User: The target is a transposase DDE domain-containing protein from Selenomonadaceae.

Target sequence: MLFAGLRLEVRRFFGTIMLMLGDRGYSRADRKQMIRSSGLIEKCRDYDSATYVLHYNVEDWCDYMVNGNKWPRTPEERQRYSCWH

Starting nanobody, numbered sequentially: QVQLVESGGGLVQAGGSLRLSCAASGFTSGFLLFHWYRQAPGKEREWVAAIMVGLDITHYADSVKGRFTISRDNAKNTVYLQMNSLKPEDTAVYYCNVEPKPSFRGGPEYWGQGTQVTVSS

Predicted complex (target, then binder):
Amino acid sequence: MLFAGLRLEVRRFFGTIMLMLGDRGYSRADRKQMIRSSGLIEKCRDYDSATYVLHYNVEDWCDYMVNGNKWPRTPEERQRYSCWH
Amino acid sequence: QVQLVESGGGLVQAGGSLRLSCAASGFTSGFLLFHWYRQAPGKEREWVAAIMVGLDITHYADSVKGRFTISRDNAKNTVYLQMNSLKPEDTAVYYCNVEPKPSFRGGPEYWGQGTQVTVSS
């Protein structure tokens, strides 16, 4: 199990990410690989780091993963994403 | 109330090193995304590096990868940019930028005054 050993609230958080990536059209295998490559599972094994991860919206983490594990860097990039509603 | 103070700029020979600092104060949260940007005379501001303080997730522009390292001081809201193997094209005013609560949809961001880095050949 990809999320084995994580706290319940963290597993629910990643479960929601899986659903939202699915809604965006990613296959189950691709979604698992996207989450795995983000490094967030390993961050969430530490209690304090998990608190930081859960502080952000699921939607922002999905956008992060879709954006190649990067936050928007320029005002132009941020303006582009603000139009997603 | 919110303050960003850059320091550590100066004149250095090509191949040399400098360490820039960005001290942030007046924030009520420890969830910060710091960026370094730079702007050379007559050029547009360009992004250099970023760190998510609470997670220590870092990213770099291709032009500085392997030469620059962004890091933080856990005891303070202070971020560093270690610049090694400096080249004349690294000459610019370097700016610290902070997002207290990062979001793809935007949010408040704050800028420092800038610190001059000059690399002589």

Expert: Every structure here, and every verdict on whether binding rises, falls or holds, is computed rather than measured.

User: What happens with lysine in place of the binder's Gly30 and valine in place of Phe104?

Expert: Predicted affinity is about unchanged. In CDR3, valine keeps the backbone hydrogen bond to target Asp60 and trades the ring's packing on target Tyr64, Asn67 and Trp71 for Tyr81. Position 30 still only grazes the target. Neither replacement is kept.

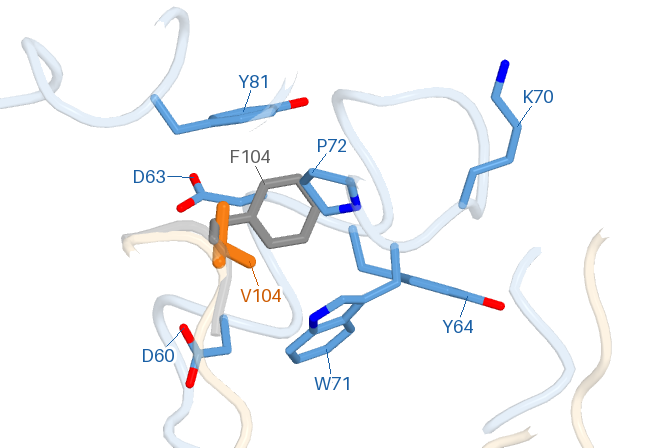
Valine in place of Phe104 near target Asp60, Trp71 and Tyr81, with the old side chain gray, the new orange and the target's residues blue. Here and below, any dashes link polar atoms that lie close in one sampled model; a bond that most other predictions lack is treated as absent in the text.

User: And tyrosine in place of Met52, with phenylalanine in place of Ser103?

Expert: The pair is computed to be unfavorable, and no reliable pose emerges. Met52, in CDR2, lies against target Tyr56, Trp61 and Trp71, where a rigid ring may fit less easily than a flexible chain.

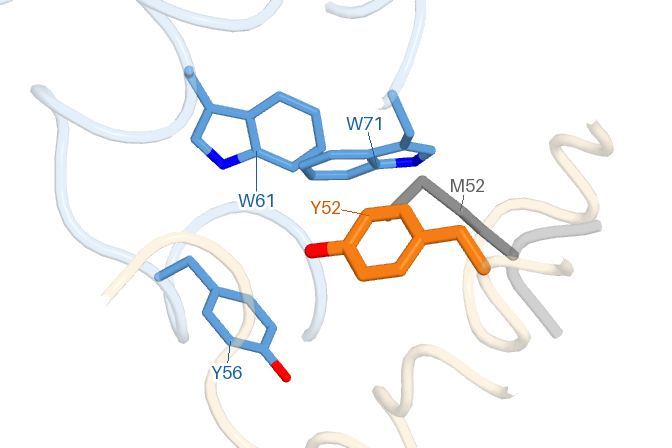
Tyrosine in place of Met52, with target Tyr56, Trp61 and Trp71.

User: What about tyrosine in place of both His35 and Glu109?

Expert: The step is computed to be neutral, so the starting design stays. Tyr35 gains a hydrogen bond to the backbone of target Pro72, while Tyr109 swaps a salt bridge with target Arg78 for packing. These effects may cancel.

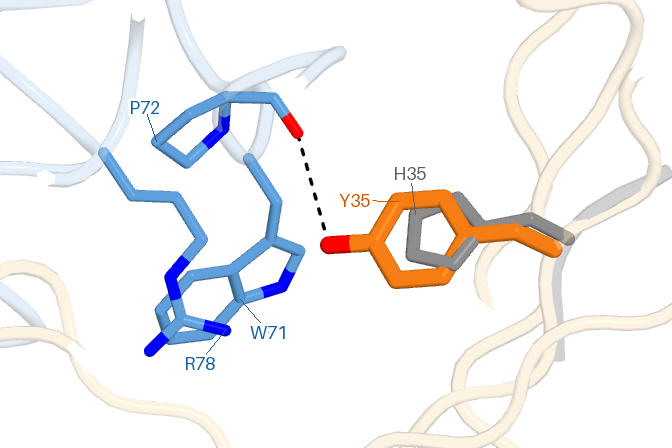
Tyrosine in place of His35, with target Trp71, Pro72 and Arg78.

User: Suppose serine goes in place of Gly30 and Arg105, proline in place of Met52, and isoleucine in place of Thr58?

Expert: Predicted affinity decreases sharply, with no dependable pose. Proline could distort CDR2, and serine cannot reproduce Arg105's salt bridges to target Glu59 and Asp63, but the causes cannot be separated.

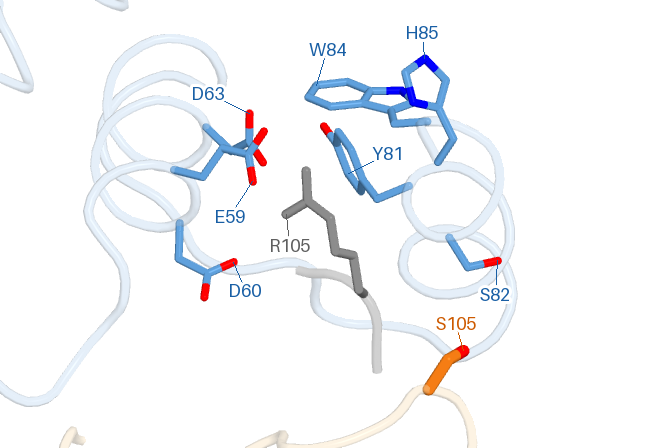
Serine in place of Arg105, overlaid on the earlier pose near target Glu59 and Asp63.

User: How about glutamate in place of Gly30, lysine in place of Gly54, and tyrosine in place of Ile57 and Phe104?

Expert: This is expected to be a weaker binder. Of the old residues, only Phe104 has substantial contacts, but the variant's placement is too uncertain to single out any replacement.

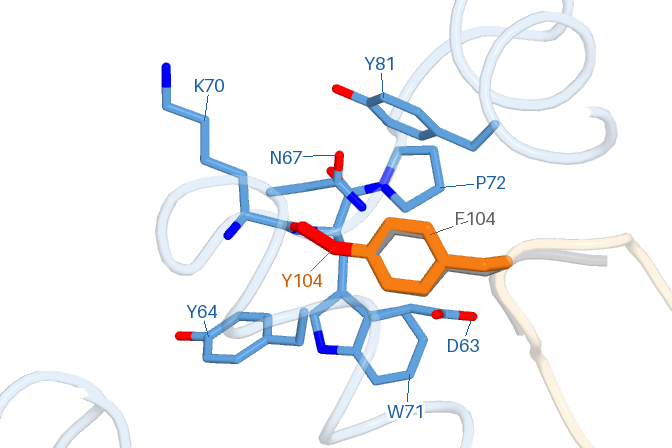
Tyrosine in place of Phe104, with target Asp63, Lys70 and Trp71.

User: What does leucine in place of Gly54 do, alongside serine in place of Arg105?

Expert: Predicted affinity holds roughly level, and neither is adopted. Leu54 packs on target Tyr52, which glycine hardly reaches, while Ser105 gives up the salt bridges to target Glu59 and Asp63. Those bridges seem dispensable here, unless the new packing compensates.

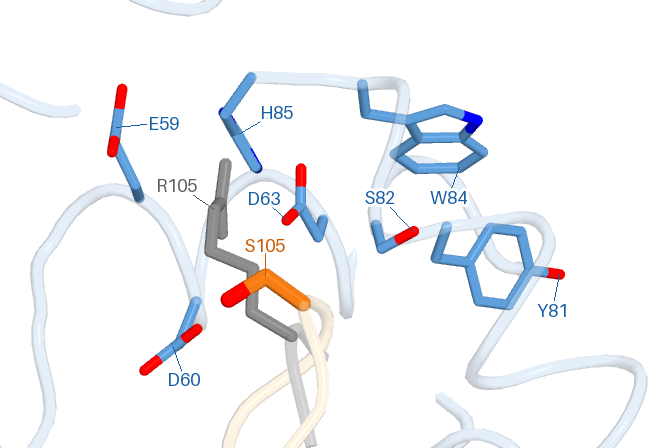
Serine in place of Arg105, with target Glu59, Asp63 and Tyr81.

User: Take tryptophan in place of Phe31, histidine in place of Leu33, glutamate in place of Leu55 and serine in place of Lys101.

Expert: Together they are computed to be strongly unfavorable, leaving the pose unresolved. Leu33 rests on target Trp71, and Leu55 on target Ser49, Tyr52, Val53 and Trp61. Polar side chains plausibly suit these largely hydrophobic surfaces poorly.

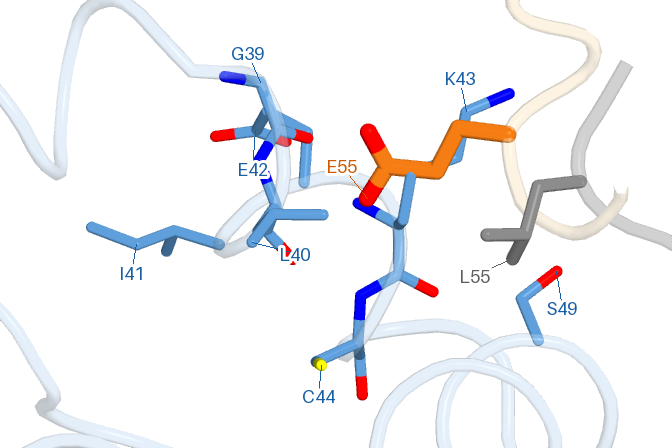
Glutamate in place of Leu55, overlaid on the earlier pose near target Leu40, Lys43 and Ser49.

User: And methionine in place of Phe104, with asparagine in place of Arg105?

Expert: Predicted affinity decreases, and the binder cannot be placed confidently. The step removes both the ring against target Trp71 and Pro72 and the charge facing target Glu59 and Asp63. Earlier variants tolerate losing either, so the combination or these particular side chains may matter.

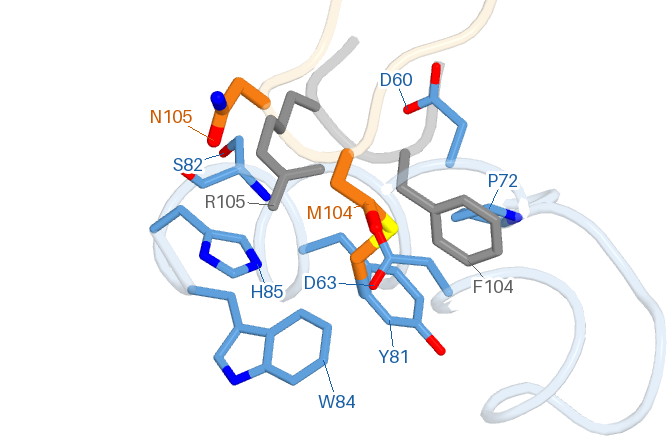
Methionine in place of Phe104 and asparagine in place of Arg105, with target Asp60, Asp63 and Pro72.

User: What of phenylalanine in place of Leu33 and valine in place of Ile57?

Expert: A weaker binder is expected, without a trustworthy pose. Ile57 only brushes the target, so crowding where Leu33 meets target Trp71 is a possible explanation.

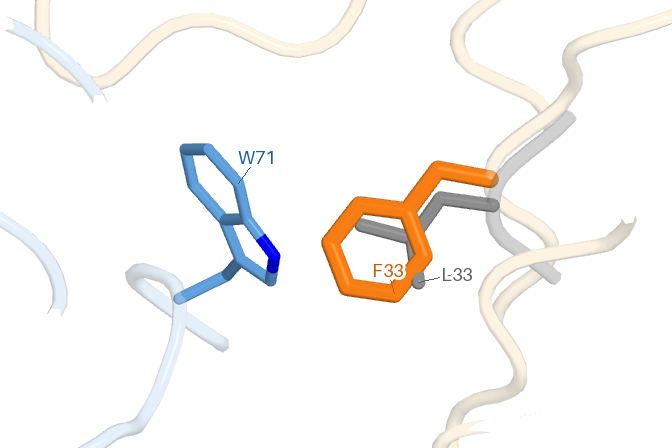
Phenylalanine in place of Leu33, with target Trp71.

User: Next, proline in place of Phe31, tyrosine in place of Gly54 and Phe104, and isoleucine in place of Thr58?

Expert: Predicted affinity increases greatly, making this the best design so far. In CDR1, Pro31 keeps the packing on target Tyr52 and His55 and adds packing and a backbone hydrogen bond with target Tyr56. Tyr54 settles against target Tyr52, while Ile58 makes no lasting contact.

Tyr104 leaves target Asp60 and Tyr64, stays on Trp71 and Pro72, reaches Tyr81 and hydrogen-bonds to the Lys70 backbone, as its hydroxyl allows. Both Tyr104 and Ile58 also appear in earlier unfavorable steps, so the credit belongs to the combination.

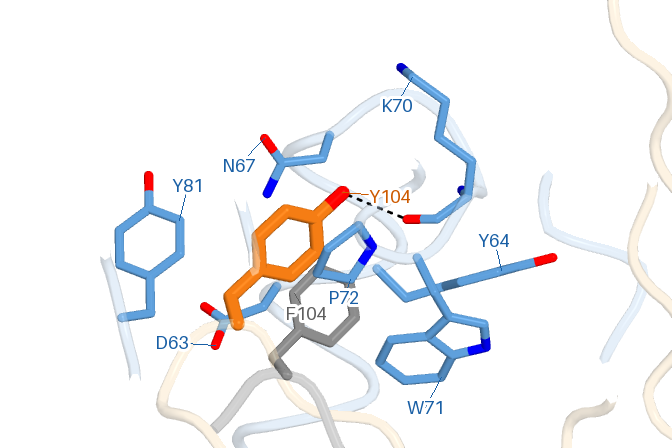
Tyrosine in place of Phe104, with target Lys70, Trp71, Pro72 and Tyr81.

User: On that design, what about leucine in place of Met52 and glutamine in place of Glu99?

Expert: The pair is computed to be favorable, and both are carried forward. Leu52 stays against target Tyr56 and Trp71, while the binder's Ile57 takes over the contact with target Trp61. Gln99 exchanges a salt bridge with target Arg78 for a hydrogen bond, perhaps affordable because the binder's Glu109 still pairs with that charge. Tyr104 also gains contacts with target Glu77 and Arg80.

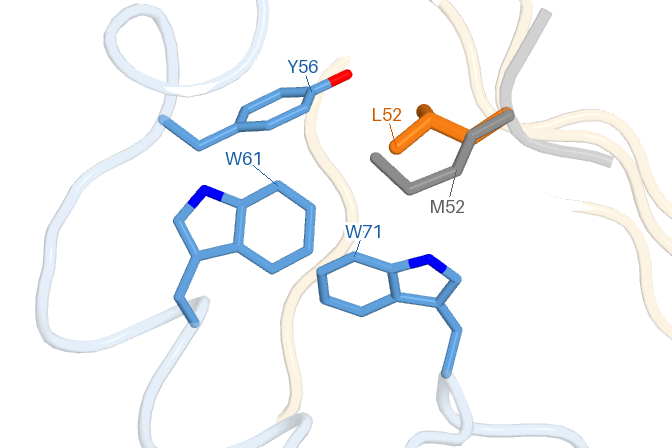
Leucine in place of Met52, with target Tyr56, Trp61 and Trp71.

User: And threonine in place of Leu55, with aspartate in place of Glu109?

Expert: This is expected to be a much weaker binder. Thr55 retains the backbone hydrogen bond to target Lys43 and packing on Tyr52, but loses Ser49, Val53 and Trp61. Asp109 keeps its salt bridge to target Arg78 but no longer packs there. Lost nonpolar contact is the likely cost of these shorter side chains.

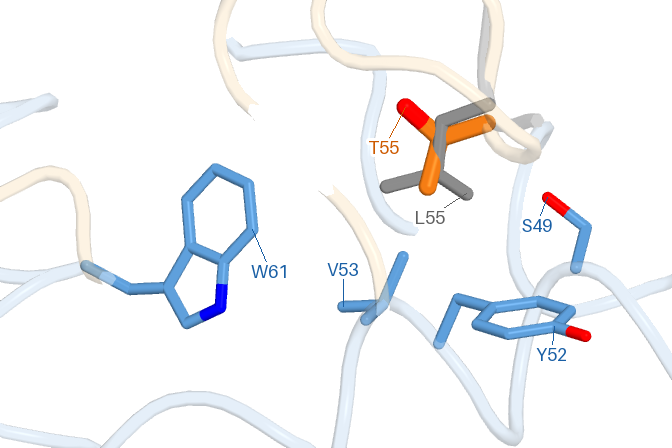
Threonine in place of Leu55, with target Ser49, Tyr52, Val53 and Trp61.

User: What follows from methionine in place of Ser103 and leucine in place of Tyr104?

Expert: Predicted affinity decreases steeply. Met103 packs on target Asp60, but Leu104 has no stable contact, forfeiting tyrosine's packing and its hydrogen bonds to target Lys70, Arg80 and Tyr81. The binder's Gln99 also loses its hydrogen bond to target Arg78.

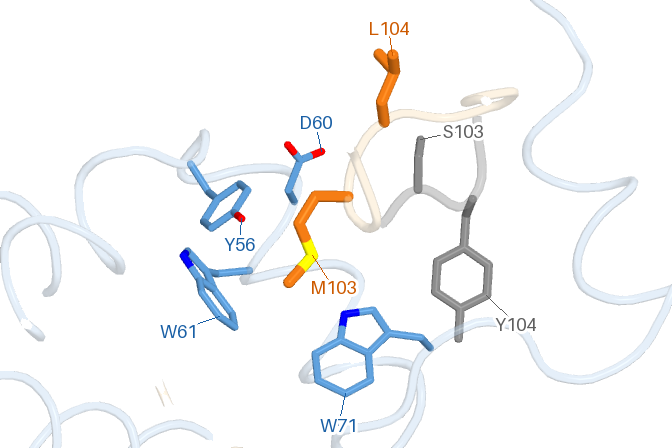
Leucine in place of Tyr104 and methionine in place of Ser103, with the old binder overlaid on the new pose near target Asp60 and Trp71.

User: What if arginine goes in place of Ser103 and methionine in place of Tyr104?

Expert: That is computed to be highly unfavorable. Arg103 merely skims target Asn57 and Asp60. Met104 still packs on target Trp71, Pro72 and Tyr81 but lacks tyrosine's hydrogen bonds, suggesting that packing alone is not enough in this design. The binder's hold on target Arg78 also loosens.

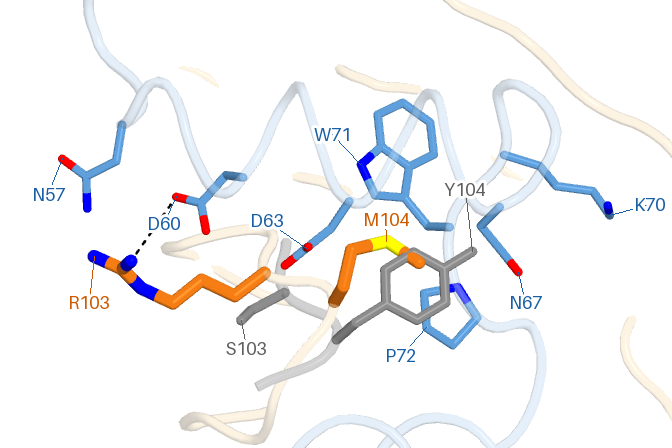
Methionine in place of Tyr104 and arginine in place of Ser103, with target Asp60, Lys70 and Trp71.

User: And lysine in place of both Gly30 and Tyr104?

Expert: A far weaker binder is expected. Lys104 makes only glancing contacts, Lys30 makes none that persist, and the pose shifts, undoing Pro31's contacts with target Tyr52, His55 and Tyr56. Since Lys30 is tolerated in the first step, losing the tyrosine is the likelier cause.

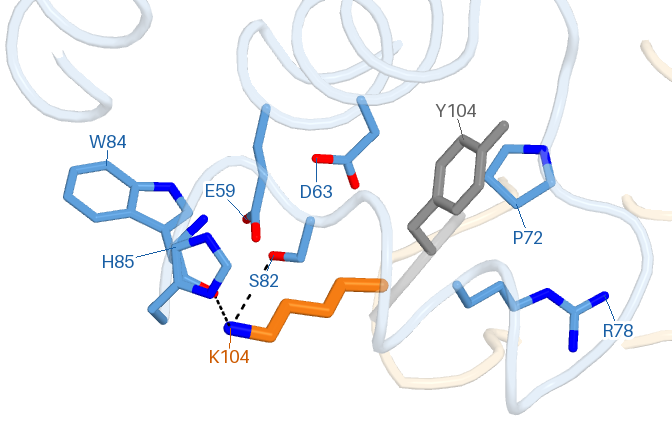
Lysine in place of Tyr104, with target Glu59, Asp63 and Arg78.

User: How about phenylalanine in place of Leu55, methionine in place of Ile57, and arginine in place of Lys101 and Ser103?

Expert: Predicted affinity decreases markedly, and no convincing pose remains. Leu55 fits against target Tyr52 and Val53, and Ile57 against target Trp61. Reshaping both may spoil that fit, though the arginines could contribute.

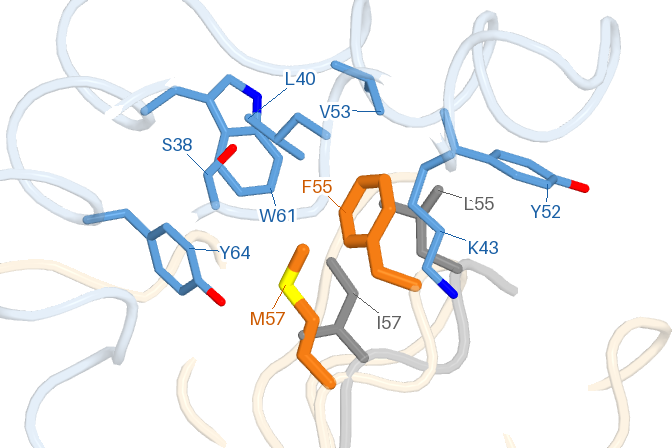
Phenylalanine in place of Leu55 and methionine in place of Ile57, with target Tyr52, Val53 and Trp61.

User: What about threonine in place of Val53 and arginine in place of Lys101?

Expert: Predicted affinity increases, so this becomes the best design so far. The contacts do not explain why. Position 53 has no consistent target contact before or after, Arg101 only grazes the target Tyr56 that lysine packs on, and Pro31 loses target His55.

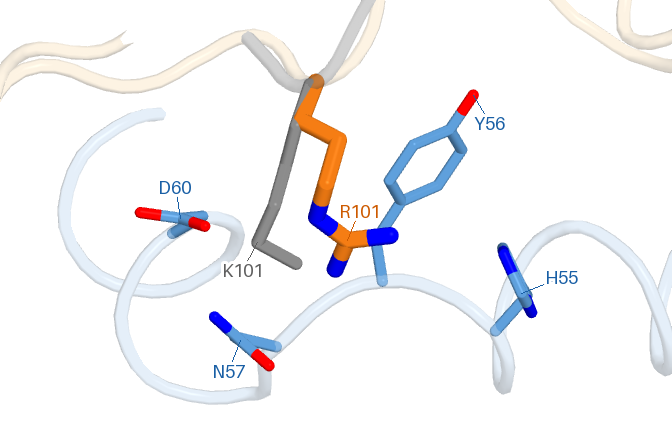
Arginine in place of Lys101, with target Tyr56 and Asn57.

User: And arginine in place of both Pro31 and Leu52?

Expert: The step is computed to be very unfavorable, with no credible pose. Both old residues pack on target Tyr56, and Pro31 also on target Tyr52. Long, charged side chains are probably hard to accommodate against these rings.

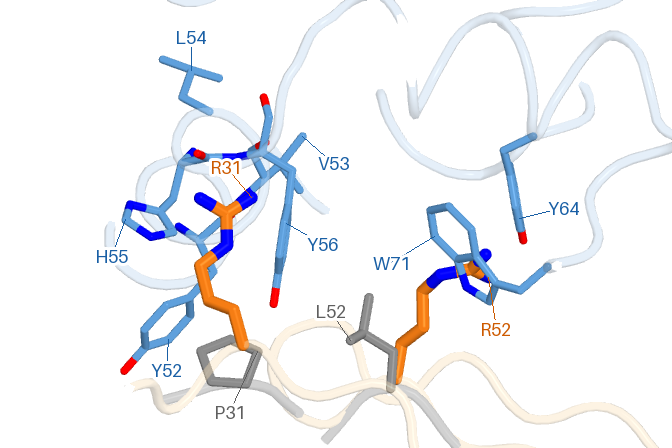
Arginine in place of Pro31 and Leu52, overlaid on the earlier pose near target Tyr52 and Tyr56.

User: Which design comes out best overall?

Expert: The one carrying Pro31, Leu52, Thr53, Tyr54, Ile58, Gln99, Arg101 and Tyr104. It has a confidently modelled interface and is expected to be a much stronger binder than the start.

Final sequence: QVQLVESGGGLVQAGGSLRLSCAASGFTSGPLLFHWYRQAPGKEREWVAAILTYLDIIHYADSVKGRFTISRDNAKNTVYLQMNSLKPEDTAVYYCNVQPRPSYRGGPEYWGQGTQVTVSS

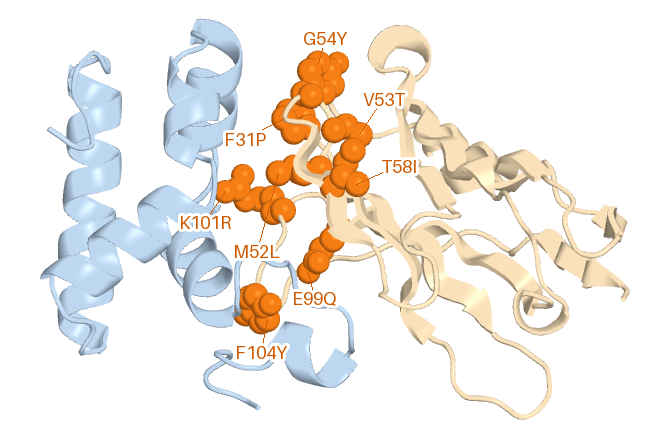
The final complex, with the target pale blue, the binder pale orange and side chains that differ from the start as orange spheres.

User: What does this target want from a binder?

Expert: The predictions favor tyrosine at binder position 104, packing on target Trp71, Pro72 and Tyr81 while hydrogen-bonding to nearby backbone. They also favor compact nonpolar residues on the target's aromatics: Pro31 and Leu52 on Tyr56, Leu33 on Trp71, Leu55 on Tyr52 and Val53, and Ile57 on Trp61. The binder's Tyr54 adds a ring against target Tyr52.

Polar partners complete the interface: the binder's Gln99 and Glu109 meet target Arg78, its Ser103 meets target Asp60, and its framework Tyr37 and Trp47 hold target Arg73. The binder's Arg105 pairs with target Asp63 but appears less essential.

Replacements always come in groups, so individual preferences are inferences. With that caution, the predictions argue against charge at binder positions 31, 52 and 55, rings at 33, 52 and 55, a shorter residue at 55, bulk at 103, and giving up Tyr104 once it is in place.